A binder at this site faces a problem of charge. The largely helical surface of the phage gp6-like head-tail connector protein mixes arginines and lysines with acidic side chains and a few hydrophobic ones, and any charge an antibody covers must trade its water for a suitable partner.

Target sequence: MSDLLEDVSNFLDITWDMDIRERKKLSGIVERGKAYLEGKIGFCDFESETQEKELLLNYCMYARAGQVDEFIQNYKSEIISLQMRSFRRKAGGCDAKT

Starting antibody Fv: VH: EVQLEQSGAELMKPGASVKISCKATGYTYELLISEWIKQRPGHSLEWIGEIDIKSGSAYYNEKVKGKVTFTADASSNTAYMQLSSLTSEDSAVYYCARYYDSYYYWGQGTTLTVSS VL: DIELTQSPATLSVTPGDSVSLSCRASQSVEDELHWYQQKSHESPRLLIKYASILASGIPSRFSGSGSGTDFTLSINSVETEDFGVYFCQQEDDSGDTFGGGTKLDIK

Computed backbone of the complex, before any changes:
Amino acid sequence: MSDLLEDVSNFLDITWDMDIRERKKLSGIVERGKAYLEGKIGFCDFESETQEKELLLNYCMYARAGQVDEFIQNYKSEIISLQMRSFRRKAGGCDAKT
Amino acid sequence: EVQLEQSGAELMKPGASVKISCKATGYTYELLISEWIKQRPGHSLEWIGEIDIKSGSAYYNEKVKGKVTFTADASSNTAYMQLSSLTSEDSAVYYCARYYDSYYYWGQGTTLTVSS
Amino acid sequence: DIELTQSPATLSVTPGDSVSLSCRASQSVEDELHWYQQKSHESPRLLIKYASILASGIPSRFSGSGSGTDFTLSINSVETEDFGVYFCQQEDDSGDTFGGGTKLDIK
């Protein structure tokens, strides 16, 4: 299990050994969360203790409960703040590189 | 670097049994889920099932119950698939794949030919 | 069981053409739909995961779209290395299903 998947598992308080299908389902939630946040914010660092990692952990909690729409509503201002940070980095720093 | 090595090609007679192996080497301690896939010539991929190499728990496609048995040796990181009562319908390439974190590492395939 | 129907069965194109391949599920698979490429005599290679997420190392000319039952793989400006067979795959709690495949041939 990757470090990120382990962090998500710990955040969700998953203390049992997941079976194959449970692990695949959680991996899917994590991957969709990463794609959603990257699509909204641009570059995200999910390996360090960043704001975007905290958003991902919460995305996964809501997604597991079938409540992604509530995540989007509840964290809209945090996502906008991170979008603004990304714009400041591009405007004040280096030429863009993907 | 992860490498998956499947056992070599098999030529078998109808009614026999065969055991195909899939060994993972390299940085492999988290590659504990082995998937098995069948592909007959000119046909699509068919999921056979999966095994957790650590626990030995196996799940099978309902269509192959009674035909296929999965086993594993956790100490050698090797998964096995046994096919019994072979018929010409079992002639195919058989792939193992190892699942890790939304990604699959694929073996090279094992060609099984069942010839009457 | 969930069935995946791919169309067309074969698509003949010239390098540089743009193409779209269809995969339809017999019931909703939400976003649990993946796309693979298989070249002659090779193992399958993951292209797109979860309907639209490009797998690591895959060129950006590949893209995926759709959710629920109707999914599309798009290749913008086909290159010679893209010829082969493309499969869609779904995962659910009871197992996996692959589509019948679409063969992408050189014209």

Every structure here is a computer model, and computation, without experiment, decides whether a mutation helps, hurts or leaves binding alone. Numbering is sequential along each chain. Antibody residues carry the label VH or VL; unlabelled residues are the target's. Each variant is built from and compared with the incumbent, the best design so far.

## Variant 1

What do VH L32Y in CDR-H1 and VL E32N in CDR-L1 do to the starting design?

Prediction: Affinity is higher, and this becomes the incumbent. The leucine has no stable partner, whereas the tyrosine lies against R23 and hydrogen-bonds to it. VL N32 holds R32 with a hydrogen bond in place of a salt bridge, and VH Y29 gains contact with D3 and E6. Either mutation could be responsible.

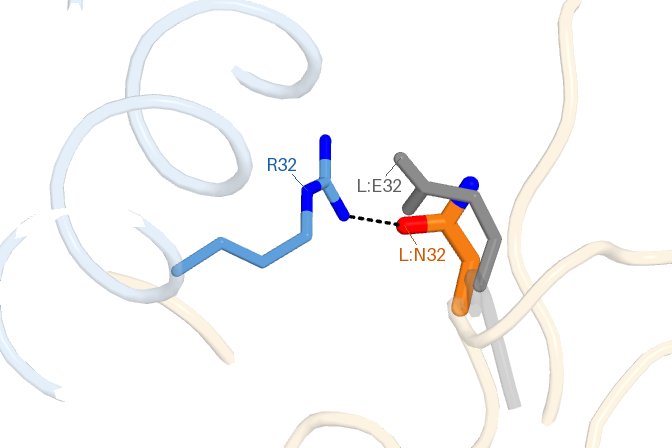
VL E32N beside target R32, with the old side chain gray, the new one orange and target residues blue. Throughout, dashed lines are the polar contacts of just the one model drawn; the text goes by what most predictions agree on, which may be fewer bonds.

## Variant 2

How does the incumbent respond to VH Y32K, VL N32P and the framework mutation VL K49R?

Prediction: The effect is negative, so the incumbent stays. VL R49 preserves the salt bridge to E31, but VH K32 lets go of R23 and VL P32, with no hydrogen-bond donor or side-chain acceptor, lets go of R32. Releasing these arginines is a plausible cost.

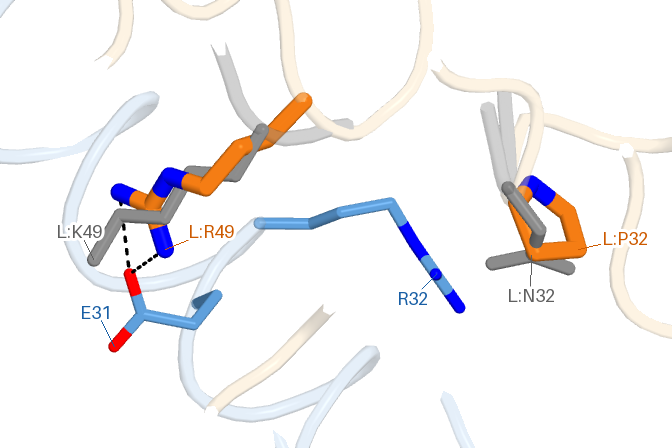
VL K49R and VL N32P with target E31 and R32.

## Variant 3

What follows from VH Y29G and VH E30K in CDR-H1, with VL D92G in CDR-L3?

Prediction: Affinity is lower, and the variant is dropped. Glycine gives up the tyrosine's contacts with D3 and E6. VH K30 pairs with E6 but lacks the glutamate's hydrogen bonds to the backbone of L5 and E6, and VH Y32 leaves R23. VL G92 retains its backbone bond to R21, suggesting that the trouble lies in VH.

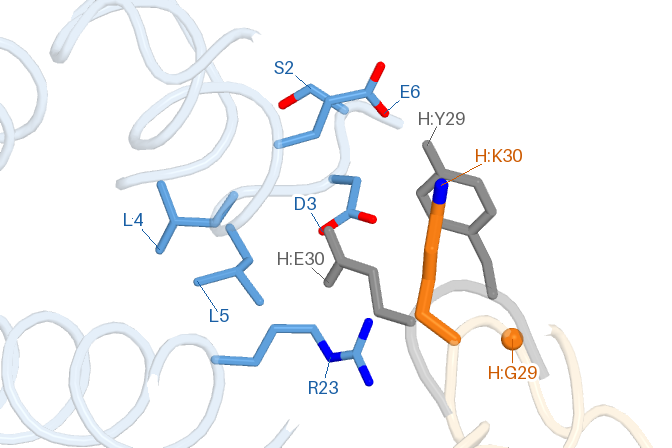
VH E30K and VH Y29G with target S2 through E6 and R23.

## Variant 4

Where do VH Y29F, VL I53R in CDR-L2 and VL D96G in CDR-L3 lead?

Prediction: Affinity is far lower, and the incumbent stands. No reliable complex emerges, so only the old contacts offer clues. The mutations remove a hydroxyl that bonds to E6, a hydrophobic neighbor of A35 and, perhaps most importantly, a carboxylate that pairs with R21 and K24.

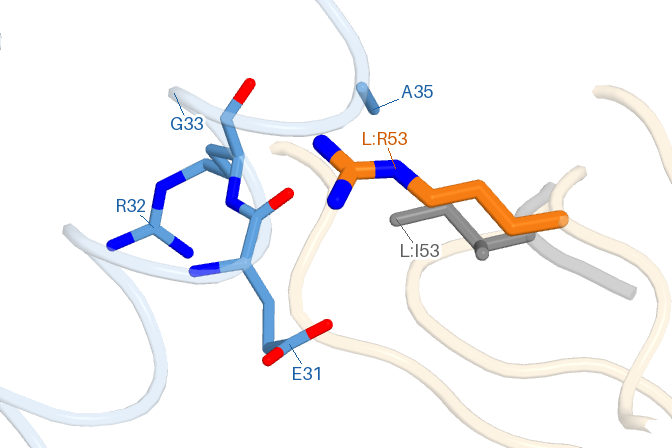
VL I53R, laid onto the earlier design's pose, with target E31, R32, G33 and A35.

## Variant 5

What happens with VH Y29R and, in CDR-H2, VH E50F?

Prediction: A strongly negative effect rules this out, and the model cannot place the antibody with confidence. In the incumbent, VH E50 touches I20 and forms salt bridges with R21 and K24. Phenylalanine might suit I20 but cannot balance those charges. The loss of VH Y29 may also contribute.

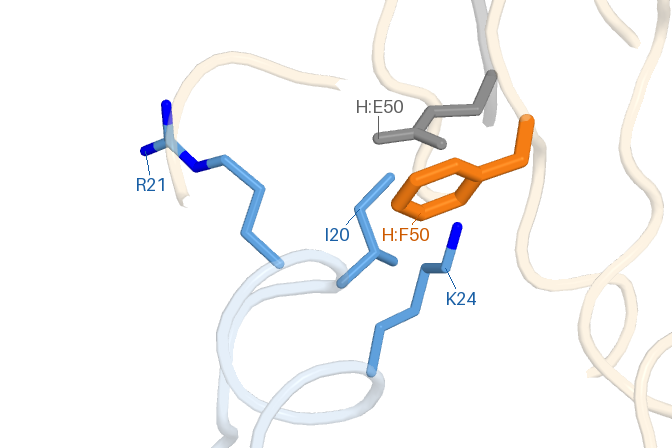
VH E50F with target I20, R21 and K24.

## Variant 6

How do VH Y99D in CDR-H3 and VL D31W in CDR-L1 fare?

Prediction: Affinity is lower, and neither is kept. VH Y99 rests against K24, yet the shorter aspartate finds no lasting contact despite its complementary charge. VL W31 still touches R32 but cannot form the original salt bridge.

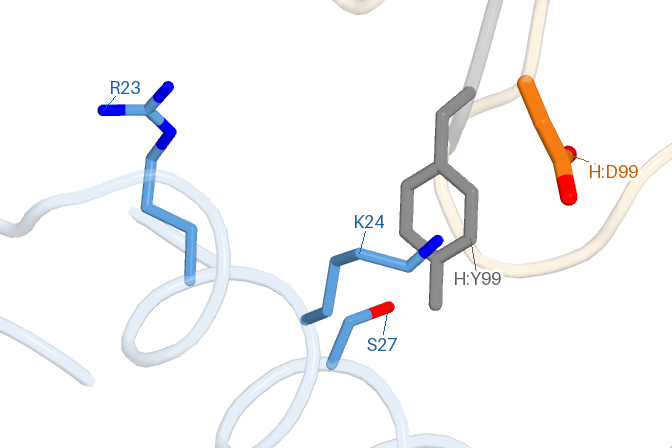
VH Y99D with target R23, K24 and S27.

## Variant 7

What comes of combining VH Y29A, VH E35R and VH Y99R?

Prediction: The effect is negative, leaving the incumbent in place. VH A29 touches D3 but loses the bond to E6. VH R99 trades contact with K24 for a salt bridge to E31, close to the positive K34. In CDR-H1, VH R35 turns a salt bridge with K24 into a meeting of like charges, a likely penalty.

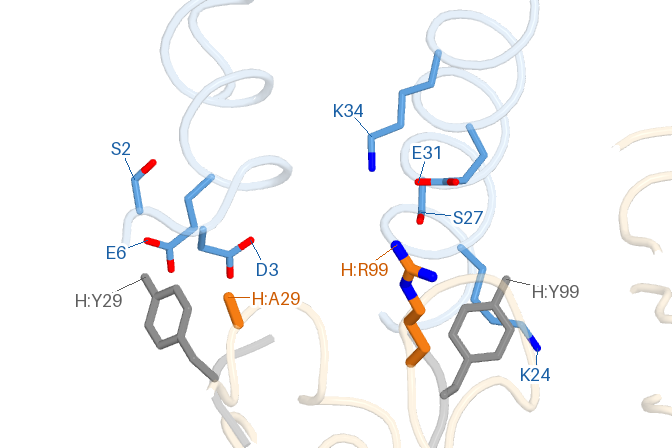
VH Y99R and VH Y29A with target S2, D3, E6, K24, S27, E31 and K34.

## Variant 8

What if the mutations are VH E35V and VL D96P?

Prediction: Affinity is much lower, and the variant is discarded. Salt bridges from VH E35 to K24, and from VL D96 to R21 and K24, give way to glancing nonpolar contacts. A new hydrogen bond from VH Y104 to K24 appears to be a poor substitute.

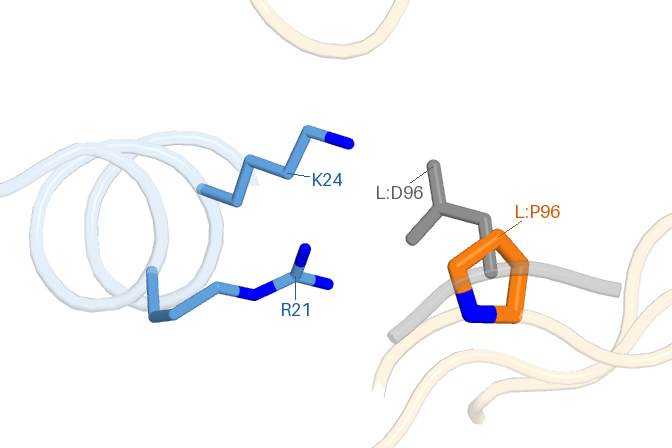
VL D96P with target R21 and K24.

## Variant 9

What is the effect of VH S57Q in CDR-H2, with VL D92G and VL G95Q in CDR-L3?

Prediction: It is positive, and all three pass into the new incumbent. Where serine only grazes I20, the longer glutamine lies against D19 and I20 and hydrogen-bonds to the I20 backbone. VH Y59 also meets I20. The VL mutations leave their own R21 contacts unchanged, and VL D93 loses a salt bridge to K25, so the glutamine in VH is the likeliest, though unproven, source of the gain.

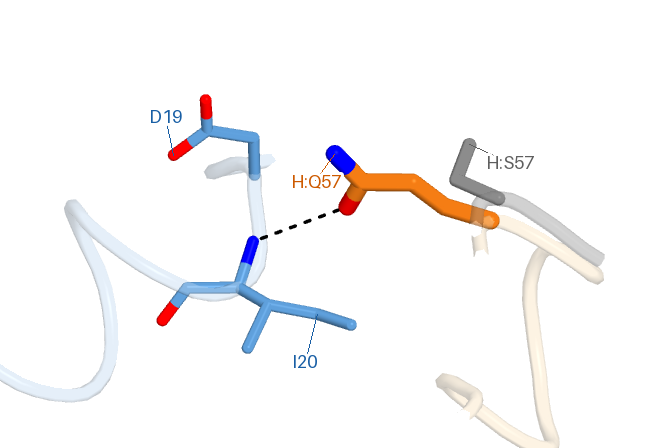
VH S57Q with target D19 and I20.

## Variant 10

What do asparagines bring as VH D52N in CDR-H2 and VL Y50N in CDR-L2?

Prediction: Lower affinity, so the incumbent remains. VH N52 touches I20 just as the aspartate does. The VL Y50 ring, however, spreads across G28, E31 and R32 and bonds to the G28 backbone, while asparagine scarcely reaches them. That lost coverage probably explains the decline.

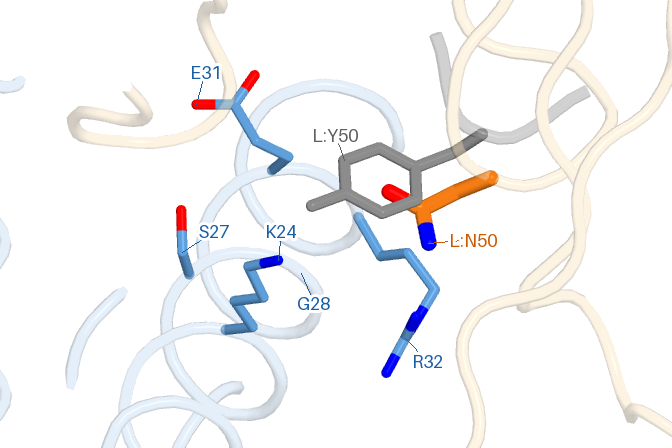
VL Y50N with target K24, S27, G28, E31 and R32.

## Variant 11

How does VH E50Y fare alongside VL Q95V?

Prediction: The effect is strongly negative, and both are rejected. Either residue at VL 95 merely brushes R21. VH Y50 keeps contact with I20 but forfeits the salt bridges to R21 and K24, suggesting that a hydroxyl cannot stand in for this charge.

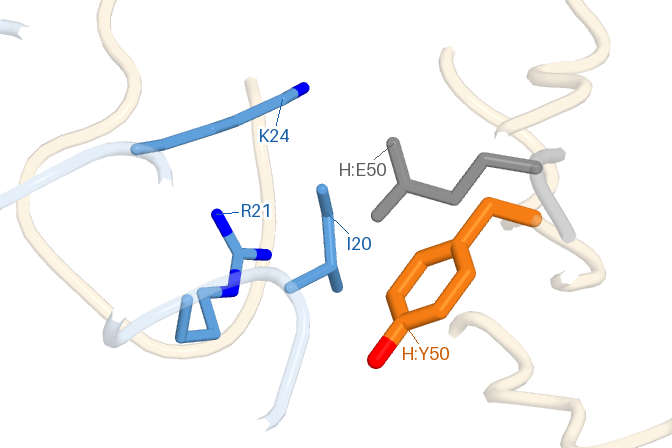
VH E50Y with target I20, R21 and K24.

## Variant 12

What results from VH I51P in CDR-H2, VH Y100F in CDR-H3 and VL D31F?

Prediction: Affinity is lower, and the incumbent holds. VH F100 loses the tyrosine's contact with L5 and its backbone bonds to R23 and S27. VL F31 touches R32 without a salt bridge. VH 51 hardly meets I20 before or after, though proline could strain the loop. The causes cannot be separated.

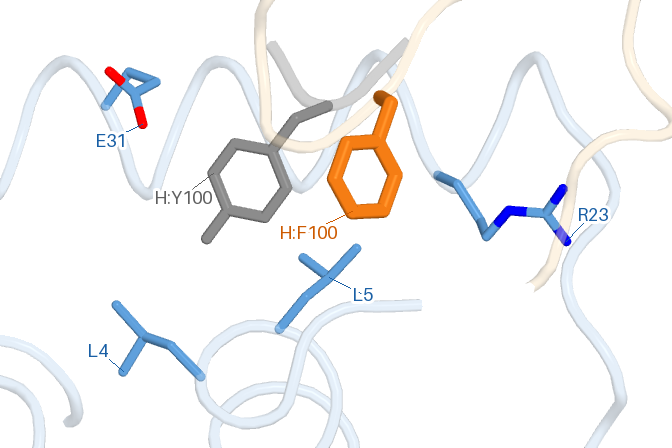
VH Y100F with target L4, L5, R23 and E31.

## Variant 13

What changes with VH Y32R and, in CDR-L3, VL D93E?

Prediction: Affinity is higher, making this the incumbent. VH R32 loses the tyrosine's hydrogen bond to R23 but stays against it, despite their like charges, and forms a salt bridge with D17. VL E93 only skims R21 and K25. The D17 pairing may be the benefit, one that lysine does not achieve in variant 2. VH Y29 leaves D3 and E6, so those contacts seem dispensable.

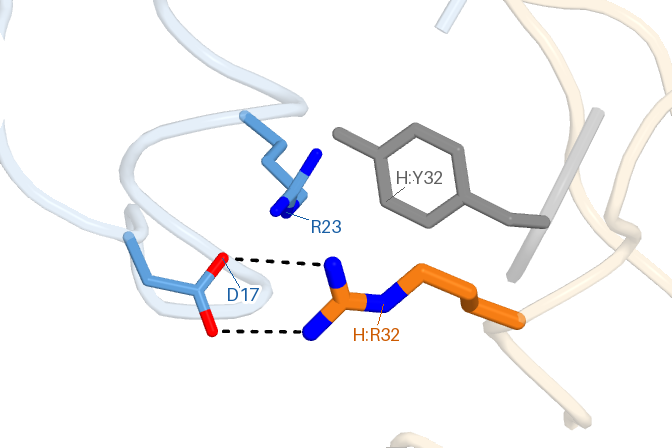
VH Y32R with target D17 and R23.

## Variant 14

How do VH S55A and VH Q57R in CDR-H2 perform with VL S94A in CDR-L3?

Prediction: Their effect is negative, and none is adopted. The alanines, like the serines before them, sit at the fringe. VH R57 gains a salt bridge to D17 but abandons D19 and I20, while VH Y59 loses contacts with D19 and R21. The new ion pair apparently does not repay those losses.

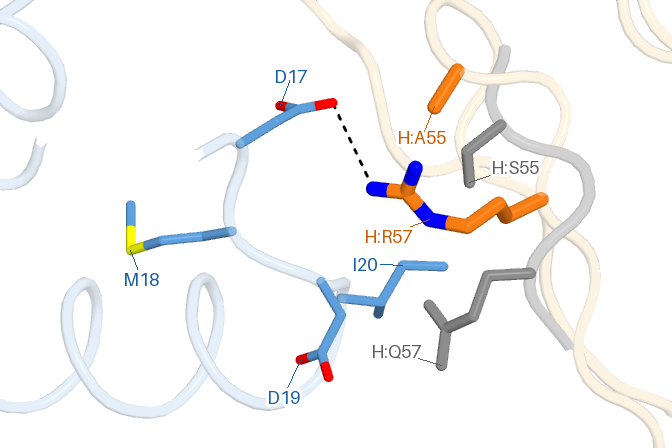
VH Q57R and VH S55A with target D17, M18, D19 and I20.

## Variant 15

What about VH E50Y together with VH Y99Q and VL G92Q?

Prediction: Affinity is far lower, with no trustworthy binding arrangement, and the incumbent is retained. The VH E50 salt bridges are again impossible, and the tyrosine that touches K24 and bonds to S27 is gone. Each variant lacking VH E50 fares much worse, which points to that glutamate without isolating it.

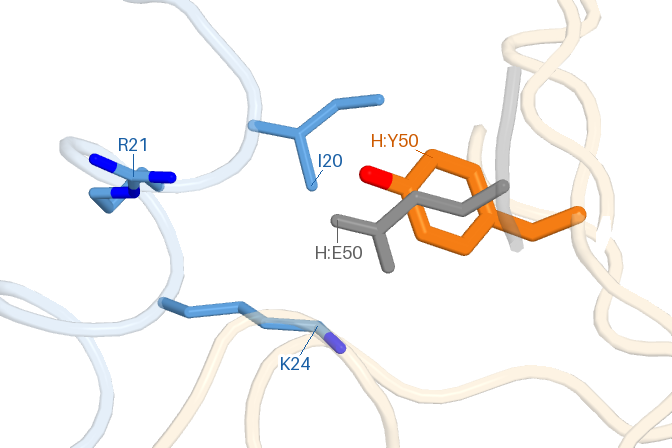
VH E50Y with target I20, R21 and K24.

## Variant 16

What do VH Y100V and VL S94E do?

Prediction: Affinity is about the same, and the incumbent stays. Valine gives up the tyrosine's contact with M1 and its bond to the S2 backbone, while VL 94 remains barely within reach of R21. These contacts with the target's N-terminus seem to count for little.

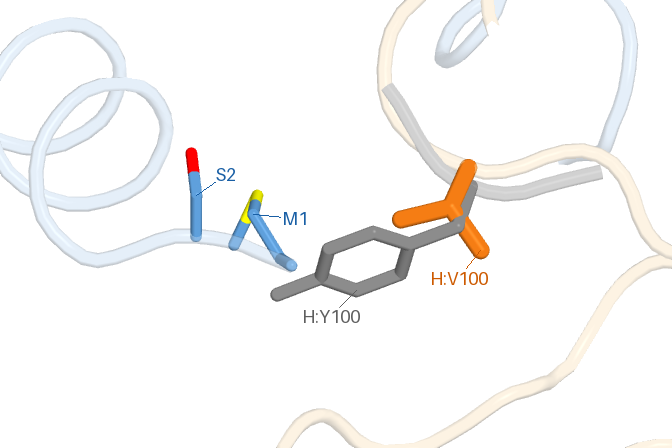
VH Y100V with target M1 and S2.

## What the target wants

The best design is variant 13, with a confidently modelled interface and far higher predicted affinity than the start. It carries VH L32R and S57Q, and VL E32N, D92G, D93E and G95Q.

Final sequence: VH: EVQLEQSGAELMKPGASVKISCKATGYTYELRISEWIKQRPGHSLEWIGEIDIKSGQAYYNEKVKGKVTFTADASSNTAYMQLSSLTSEDSAVYYCARYYDSYYYWGQGTTLTVSS VL: DIELTQSPATLSVTPGDSVSLSCRASQSVEDNLHWYQQKSHESPRLLIKYASILASGIPSRFSGSGSGTDFTLSINSVETEDFGVYFCQQEGESQDTFGGGTKLDIK

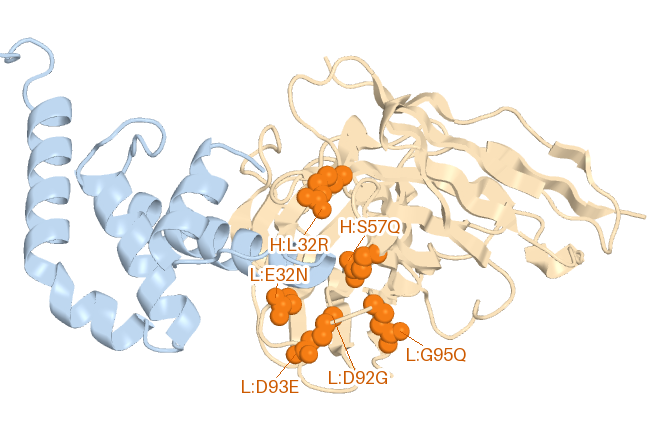
The final complex, target pale blue and binder pale orange, with side chains that differ from the start as orange spheres.

Because mutations come in groups, individual roles are inferred. Above all, the predictions favor carboxylates at VH E50, VH E35 and VL D96, facing R21 and K24. Along the same helix, they favor tyrosines at VH 99, against K24 and S27, and VL 50, over G28, E31 and R32. VL D31 and VL N32 give R32 polar partners, and VL K49 pairs with E31. Toward the neighboring loop, they favor arginine at VH 32 to reach D17 and glutamine at VH 57 to cover D19 and I20.

The predictions disfavor neutralizing or reversing the acidic cluster, replacing the tyrosines at VH 99 and VL 50, putting an aromatic at VL 31, and trading a close fit for a lone new salt bridge.